Designing a nanobody against an AlpA family transcriptional regulator

The site on this AlpA family transcriptional regulator from Gammaproteobacteria posed a problem of mixed chemistry. Aromatic and aliphatic side chains lay beside glutamates and arginines, so a binder had to cover greasy surface while accommodating charges of both signs.

The target sequence was: MTHAVAVTHSNGFSCPGNWSTVQQLCRLYQVSRTTWWRWSKAPGFPAPVRFGRAVRWDAAAVEAFLTQREV

The starting nanobody, numbered sequentially rather than by an antibody scheme, was: QVQLQESGGGLVQPGGSLRLSCAASGSISSILLIGWYRQPPGKQREWVATIIGHARIRYADSVKGRFAISRDNAKNTVYLQMNDLKPEDTAVYYCNARTIYGDSWGQGTQVTVSS

All structures and outcomes here were model predictions, untested by experiment.

Initially, binder L32, L33 and I52 covered a hydrophobic patch formed by target Y29, W39 and L66. Binder R56, R58 and D103 made salt bridges, while binder R98 reached the target backbone. Each candidate was compared with the reference, the best design so far, beginning with this one.

The first candidate carried D103→K in CDR3, and the predicted result was a large loss of binding. The aspartate had paired with target R69, and the mutant could not be placed reliably. Replacing an attraction with two like charges was a plausible cause.

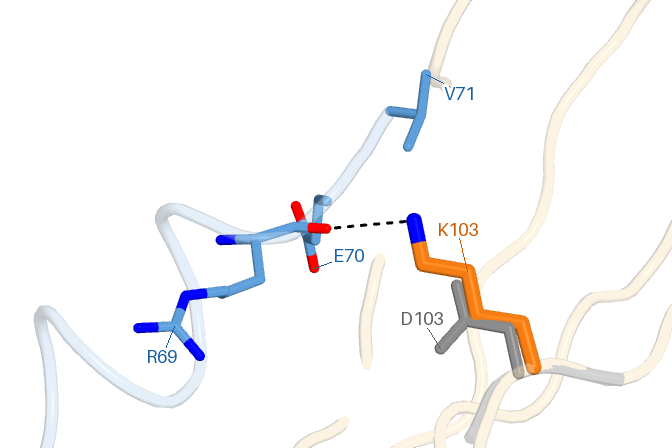
D103→K is shown near target R69, E70 and V71, with the old side chain gray, the new one orange and target residues blue. The close-ups each come from a single predicted structure, whose polar contacts are dashed; the text goes by what most predictions agree on, which may be fewer bonds.

With R56→N in CDR2, computed affinity fell sharply. The arginine had rested against target Y29 and formed a salt bridge with target E63. No dependable pose emerged for asparagine, which is neutral and probably too short for either role.

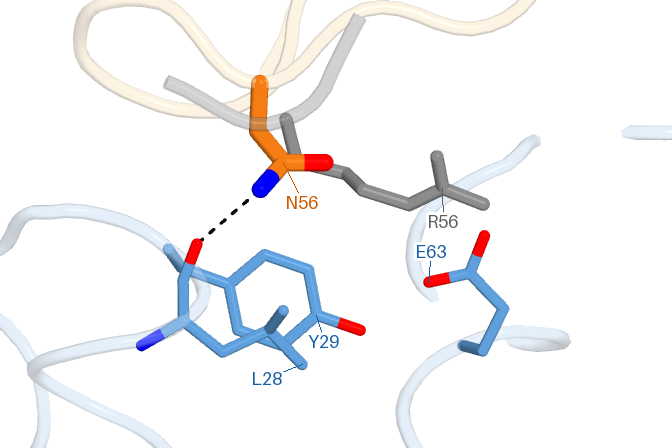
R56→N is shown with target L28, Y29 and E63.

The R56→Y candidate was modelled to bind far worse, again without a settled pose. Tyrosine offered bulk and a ring that might have met target Y29, so size alone apparently could not replace arginine's flexibility and charge.

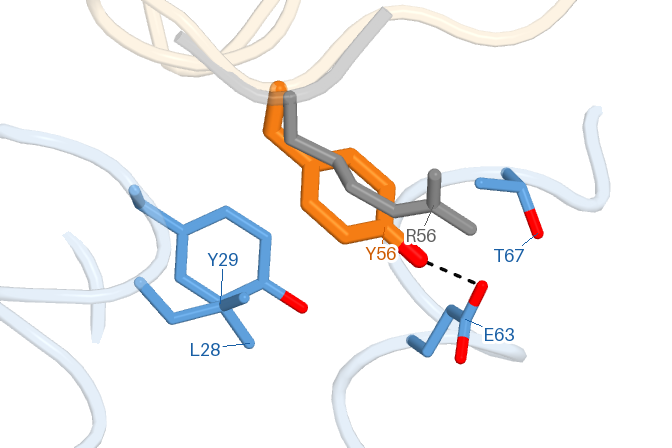
R56→Y is shown with target L28, Y29, E63 and T67.

Combining R58→N with R98→I gave much weaker predicted binding than the reference. In CDR2, R58 had paired with target E63 and E70. In CDR3, R98 had hydrogen-bonded to the backbone of target F65 and L66, which an isoleucine side chain cannot do. The candidate's placement was uncertain, and neither mutation could be blamed alone.

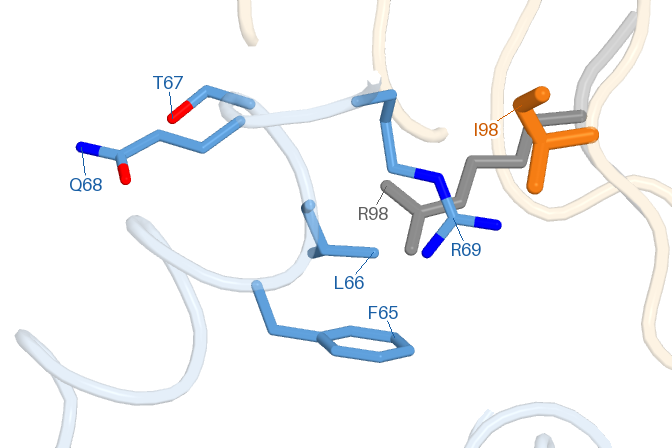
R98→I is shown with target F65 through R69.

Making L33→I and R98→E together brought a steep loss of predicted binding and no trustworthy pose. L33, in CDR1, had leaned on target L66. Glutamate might have relieved the repulsion between binder R98 and target R69, but it could not donate hydrogen bonds to backbone carbonyls.

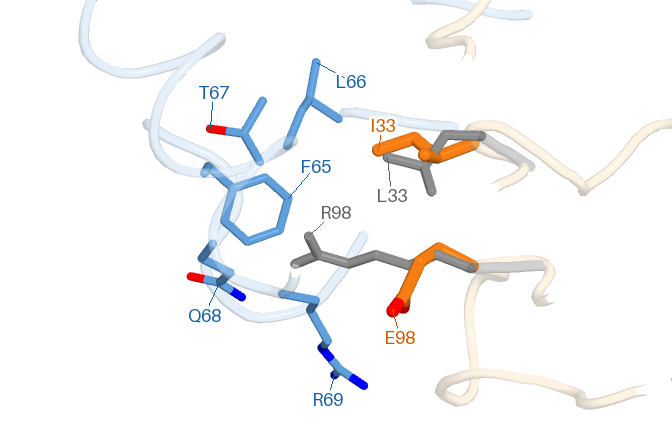
R98→E and L33→I are shown near target F65 through R69, with the variant laid onto the earlier pose.

With L33→A, predicted affinity rose, and this candidate became the reference. Alanine only grazed target L66, but the whole binder shifted. Binder L32 gained contact with target A42 and F45, and framework Y37 moved its hydrogen bond from the backbone of target R69 to that of T67. Binder I31 lost its backbone bond to target W39, and binder W47 left target E70. Removing bulk seemed to allow a better overall seating.

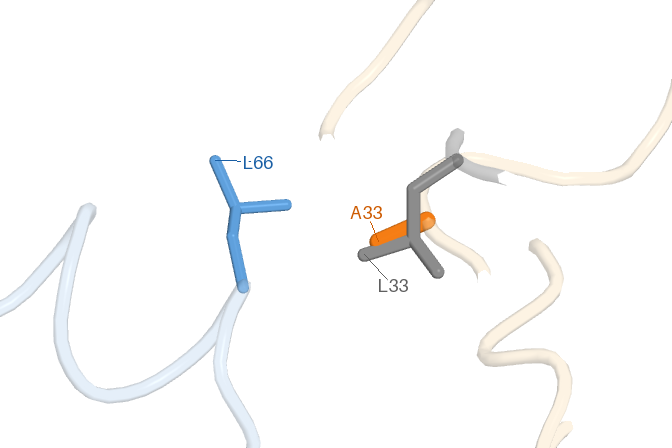
L33→A is shown with target L66.

The candidate with L32→M and R58→L was modelled to bind better, and both mutations were kept. Methionine retained the leucine's contacts with target W39, A42, F45 and L66 and added F65, as might suit a flexible chain among aromatic rings. Binder L58 lay against target E63, giving up the arginine's salt bridge and its contact with target T67. Elsewhere, binder A33 settled against target L66, binder H54 engaged target Y29 and Q30, and binder S29 lost a backbone bond to target R38. Credit could not be divided between the mutations.

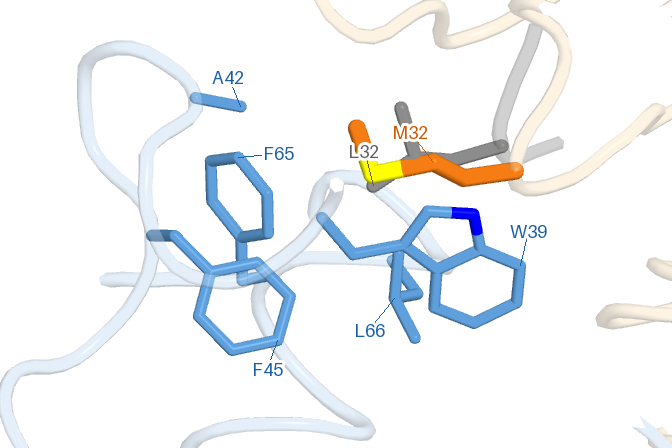
L32→M is shown with target W39, A42, F45, F65 and L66.

Pairing L58→S with I100→Y gave weaker predicted binding than the reference. Serine only brushed target E63 and R69. In CDR3, tyrosine kept the isoleucine's contacts with target R38 and W39 but lost A42, while binder M32 slipped off target F45 and F65. Either mutation might have loosened the hydrophobic packing.

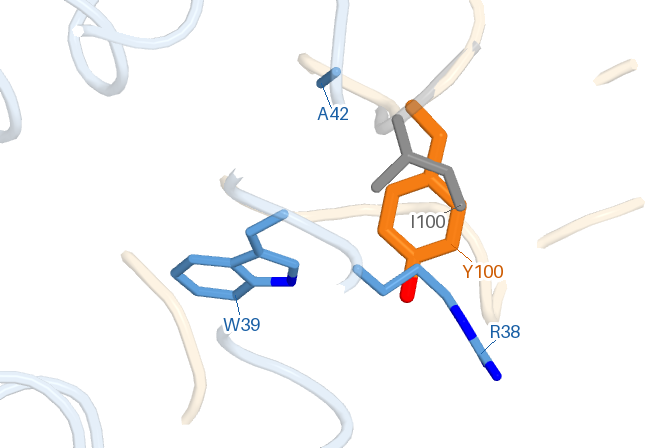
I100→Y is shown with target R38, W39 and A42.

S30→P with I52→V left predicted binding about the same, so neither was kept. Binder position 30 had no steady target contact before or after. Valine, one carbon smaller than isoleucine, still reached target Y29, W39 and L66, suggesting some tolerance for size, although binder I100 lost target A42.

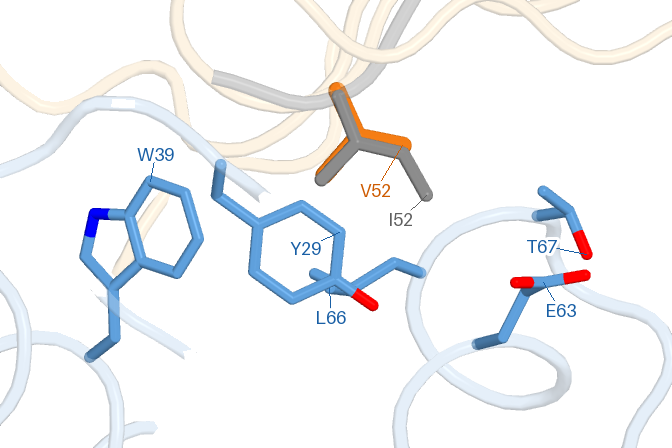
I52→V is shown with target Y29, W39, E63, L66 and T67.

With N96→I and R98→Y in CDR3, computed affinity dropped steeply and the pose became unreliable. N96 had hydrogen-bonded to target Q68. In this reference, R98 bonded to the backbone of target F65, lay along F65 and Q68, and formed a salt bridge with target E70. The mutations removed both an amide and a charge suited to that polar edge.

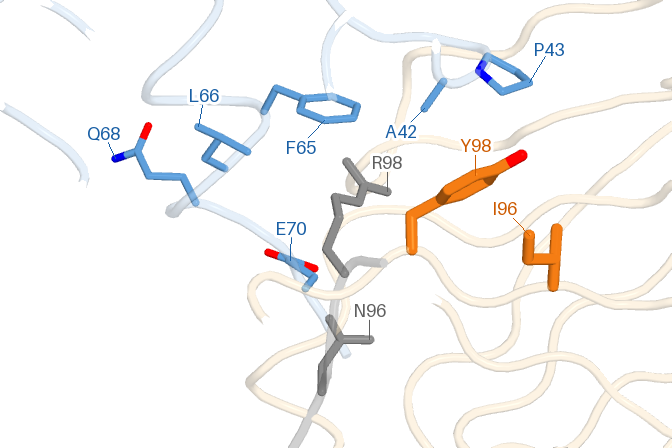
R98→Y and N96→I are shown with target A42, P43, F65, L66, Q68 and E70.

The S30→N and R98→S candidate was modelled to bind much worse and could not be positioned with confidence. Since binder S30 had no steady contact to lose, the likelier cause was serine at 98, which lacked arginine's reach and its attraction to target E70.

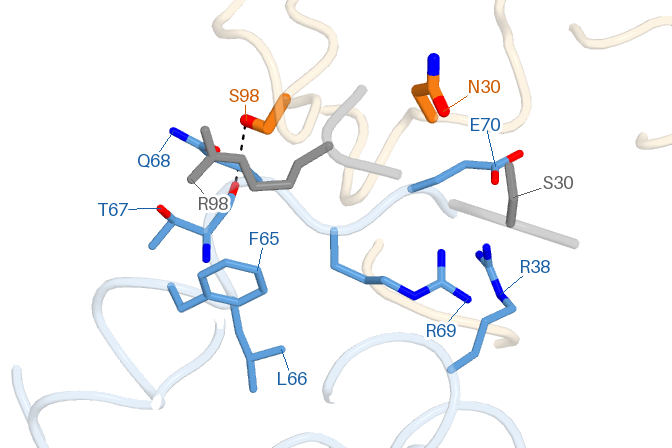
R98→S and S30→N are shown with target R38 and F65 through E70.

L58→F together with R98→N gave far weaker predicted binding, with no convincing pose. Phenylalanine put a rigid ring where leucine had met target E63, and asparagine offered hydrogen bonding without arginine's length or charge. Their effects could not be separated, but loss of R98 had again accompanied a large setback.

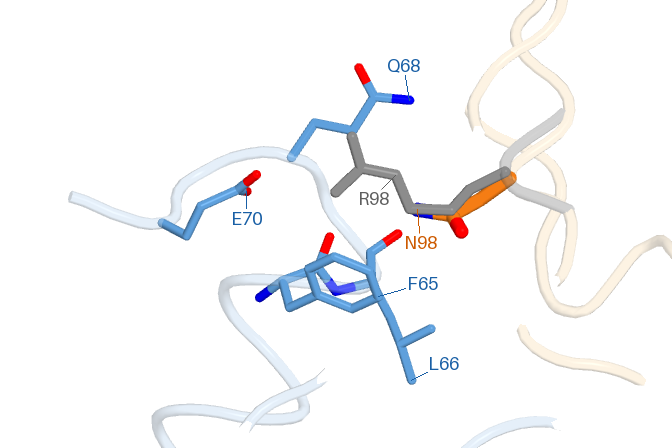
R98→N is shown near target F65, L66, Q68 and E70, with the variant laid onto the earlier pose.

Introducing G53→T and N96→Y produced little change in predicted binding, and the reference stayed. In CDR2, threonine bonded to the backbone of target Y29 and pressed against W39, both of which glycine had only skimmed. Tyrosine traded the hydrogen bond to target Q68 for packing there and a bond to the target T67 backbone. Losses may have offset these gains: binder H54 gave up its backbone bond with target Y29, M32 left target F45, and I100 left target A42.

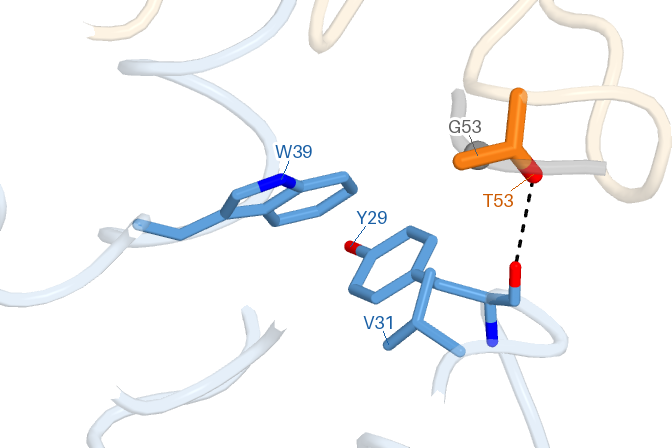
G53→T is shown with target Y29, V31 and W39.

With H54→G and A55→G in CDR2, predicted affinity increased, making this the new reference. Both old side chains had rested on target Q30. G54 kept the backbone-to-backbone hydrogen bond with target Y29, while G55 made only glancing contact. Binder R56 lost its salt bridge to target E63, and binder I100 lost target A42. The contacts did not explain the gain, though glycine's conformational freedom may have eased the turn.

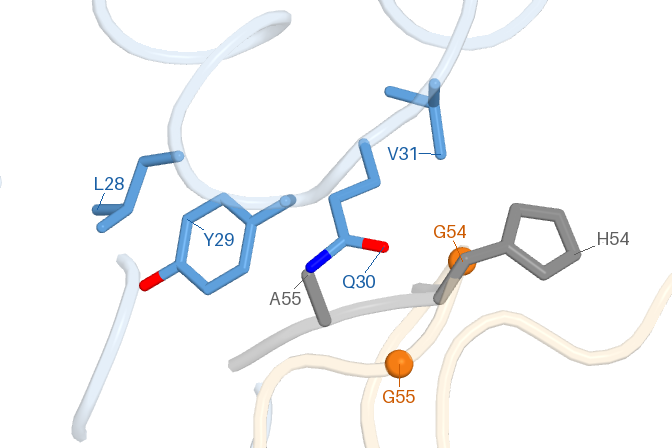
H54→G and A55→G are shown with target L28, Y29, Q30 and V31.

The S30→P and L58→G candidate was modelled to bind far worse. Proline lost the serine's faint contact with target R38, and glycine left target E63, even though binder R56 regained its salt bridge there. Since S30→P had been tolerated in an earlier pairing, removing the leucine was the likelier cause.

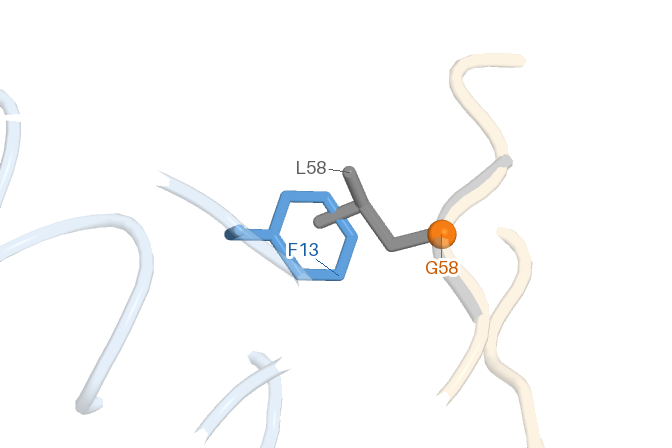
L58→G is shown with target F13, with the old binder laid onto the new pose.

R56→K was predicted to bind about as tightly as the reference and was not kept. Like arginine, lysine lay against target L28 and Y29, and binder G54 added a backbone bond with target Q30. Set beside the earlier asparagine and tyrosine, this suggested that a long, flexible, positive side chain suited the position, even without a salt bridge.

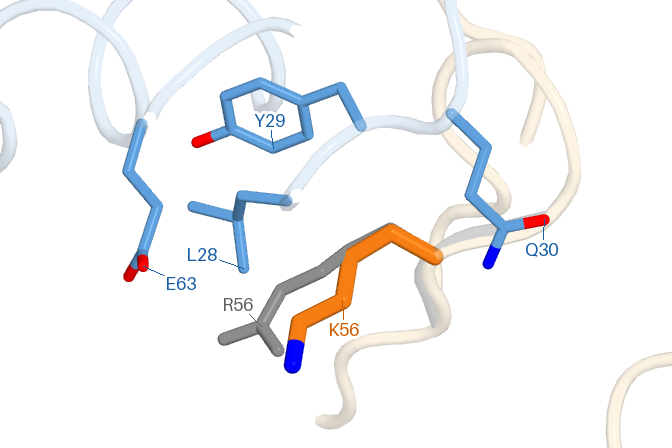
R56→K is shown with target L28, Y29, Q30 and E63.

Combining S30→V with L58→G caused a large loss of predicted binding. Valine grazed target R38 as serine had, while glycine again made no steady contact. Binder R56 recovered its bridge to target E63, but binder M32 lost target F45 and binder R98 lost its pairing with target E70. The recurrence suggested that L58 helped support the wider interface.

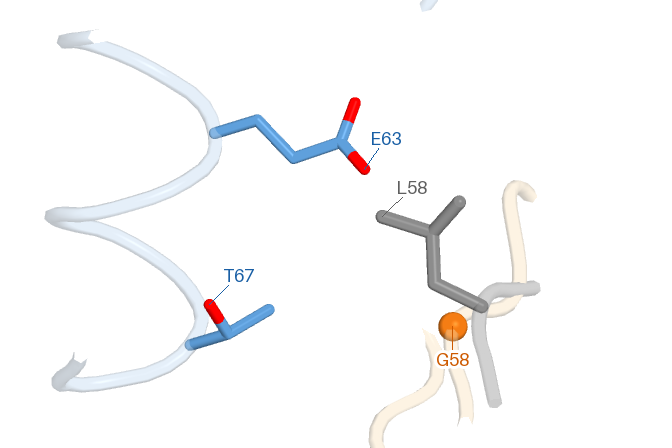
L58→G is shown with target E63 and T67.

With N96→Q and I100→P, computed affinity fell a long way. Glutamine kept the hydrogen bond to target Q68, while proline stayed on target W39 and exchanged R38 for A42. Binder M32 lost target A42 and F45, and binder R98 lost its bridge to target E70, although R56 regained target E63. Proline's rigid backbone may have distorted CDR3, but it was not tested alone.

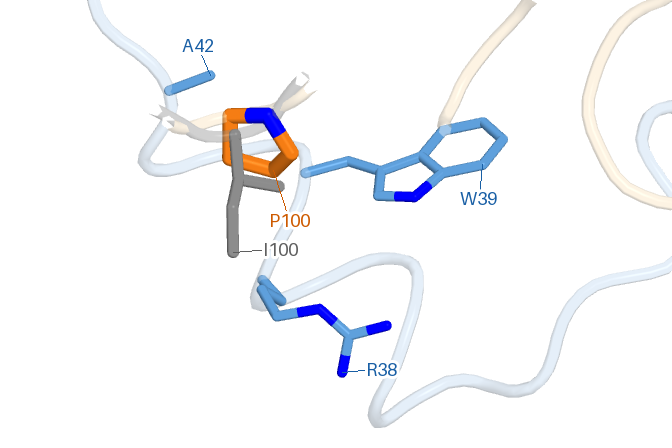
I100→P is shown with target R38, W39 and A42.

The best design overall carried L32→M, L33→A, H54→G, A55→G and R58→L. It had a confidently modelled interface and was predicted to bind far better than the starting nanobody.

Its sequence was: QVQLQESGGGLVQPGGSLRLSCAASGSISSIMAIGWYRQPPGKQREWVATIIGGGRILYADSVKGRFAISRDNAKNTVYLQMNDLKPEDTAVYYCNARTIYGDSWGQGTQVTVSS

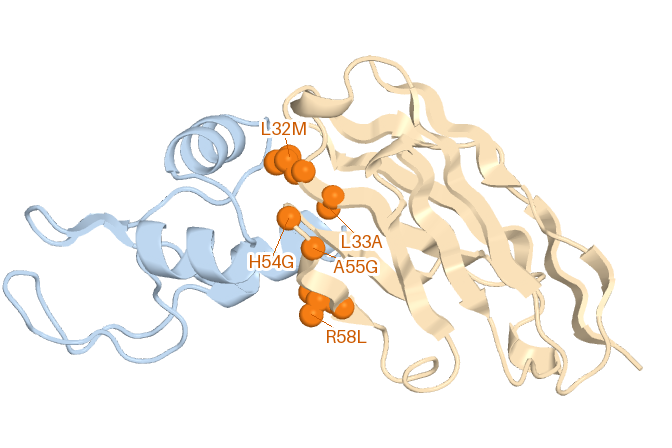
The final complex is shown with the target pale blue, the binder pale orange and the side chains that differ from the start as orange spheres.

The predictions favored hydrophobic coverage around target W39 and L66, with methionine at binder position 32, isoleucine or valine at 52, isoleucine at 100 and a small residue at 33. In CDR2 they favored glycines at 54 and 55, with the backbone bond to target Y29 intact, arginine or lysine at 56, and leucine at 58 against target E63. Along the target's F65 to E70 stretch they favored arginine at binder position 98, supported by hydrogen bonds from Y37 and from position 96.

The predictions argued against replacing binder R98, although it was never changed alone, and against asparagine or tyrosine at 56 and lysine at 103. Less directly, they disfavored glycine or serine at 58 and tyrosine or proline at 100. Extra polar contacts did not ensure better predicted binding, particularly when the packing around binder M32 loosened.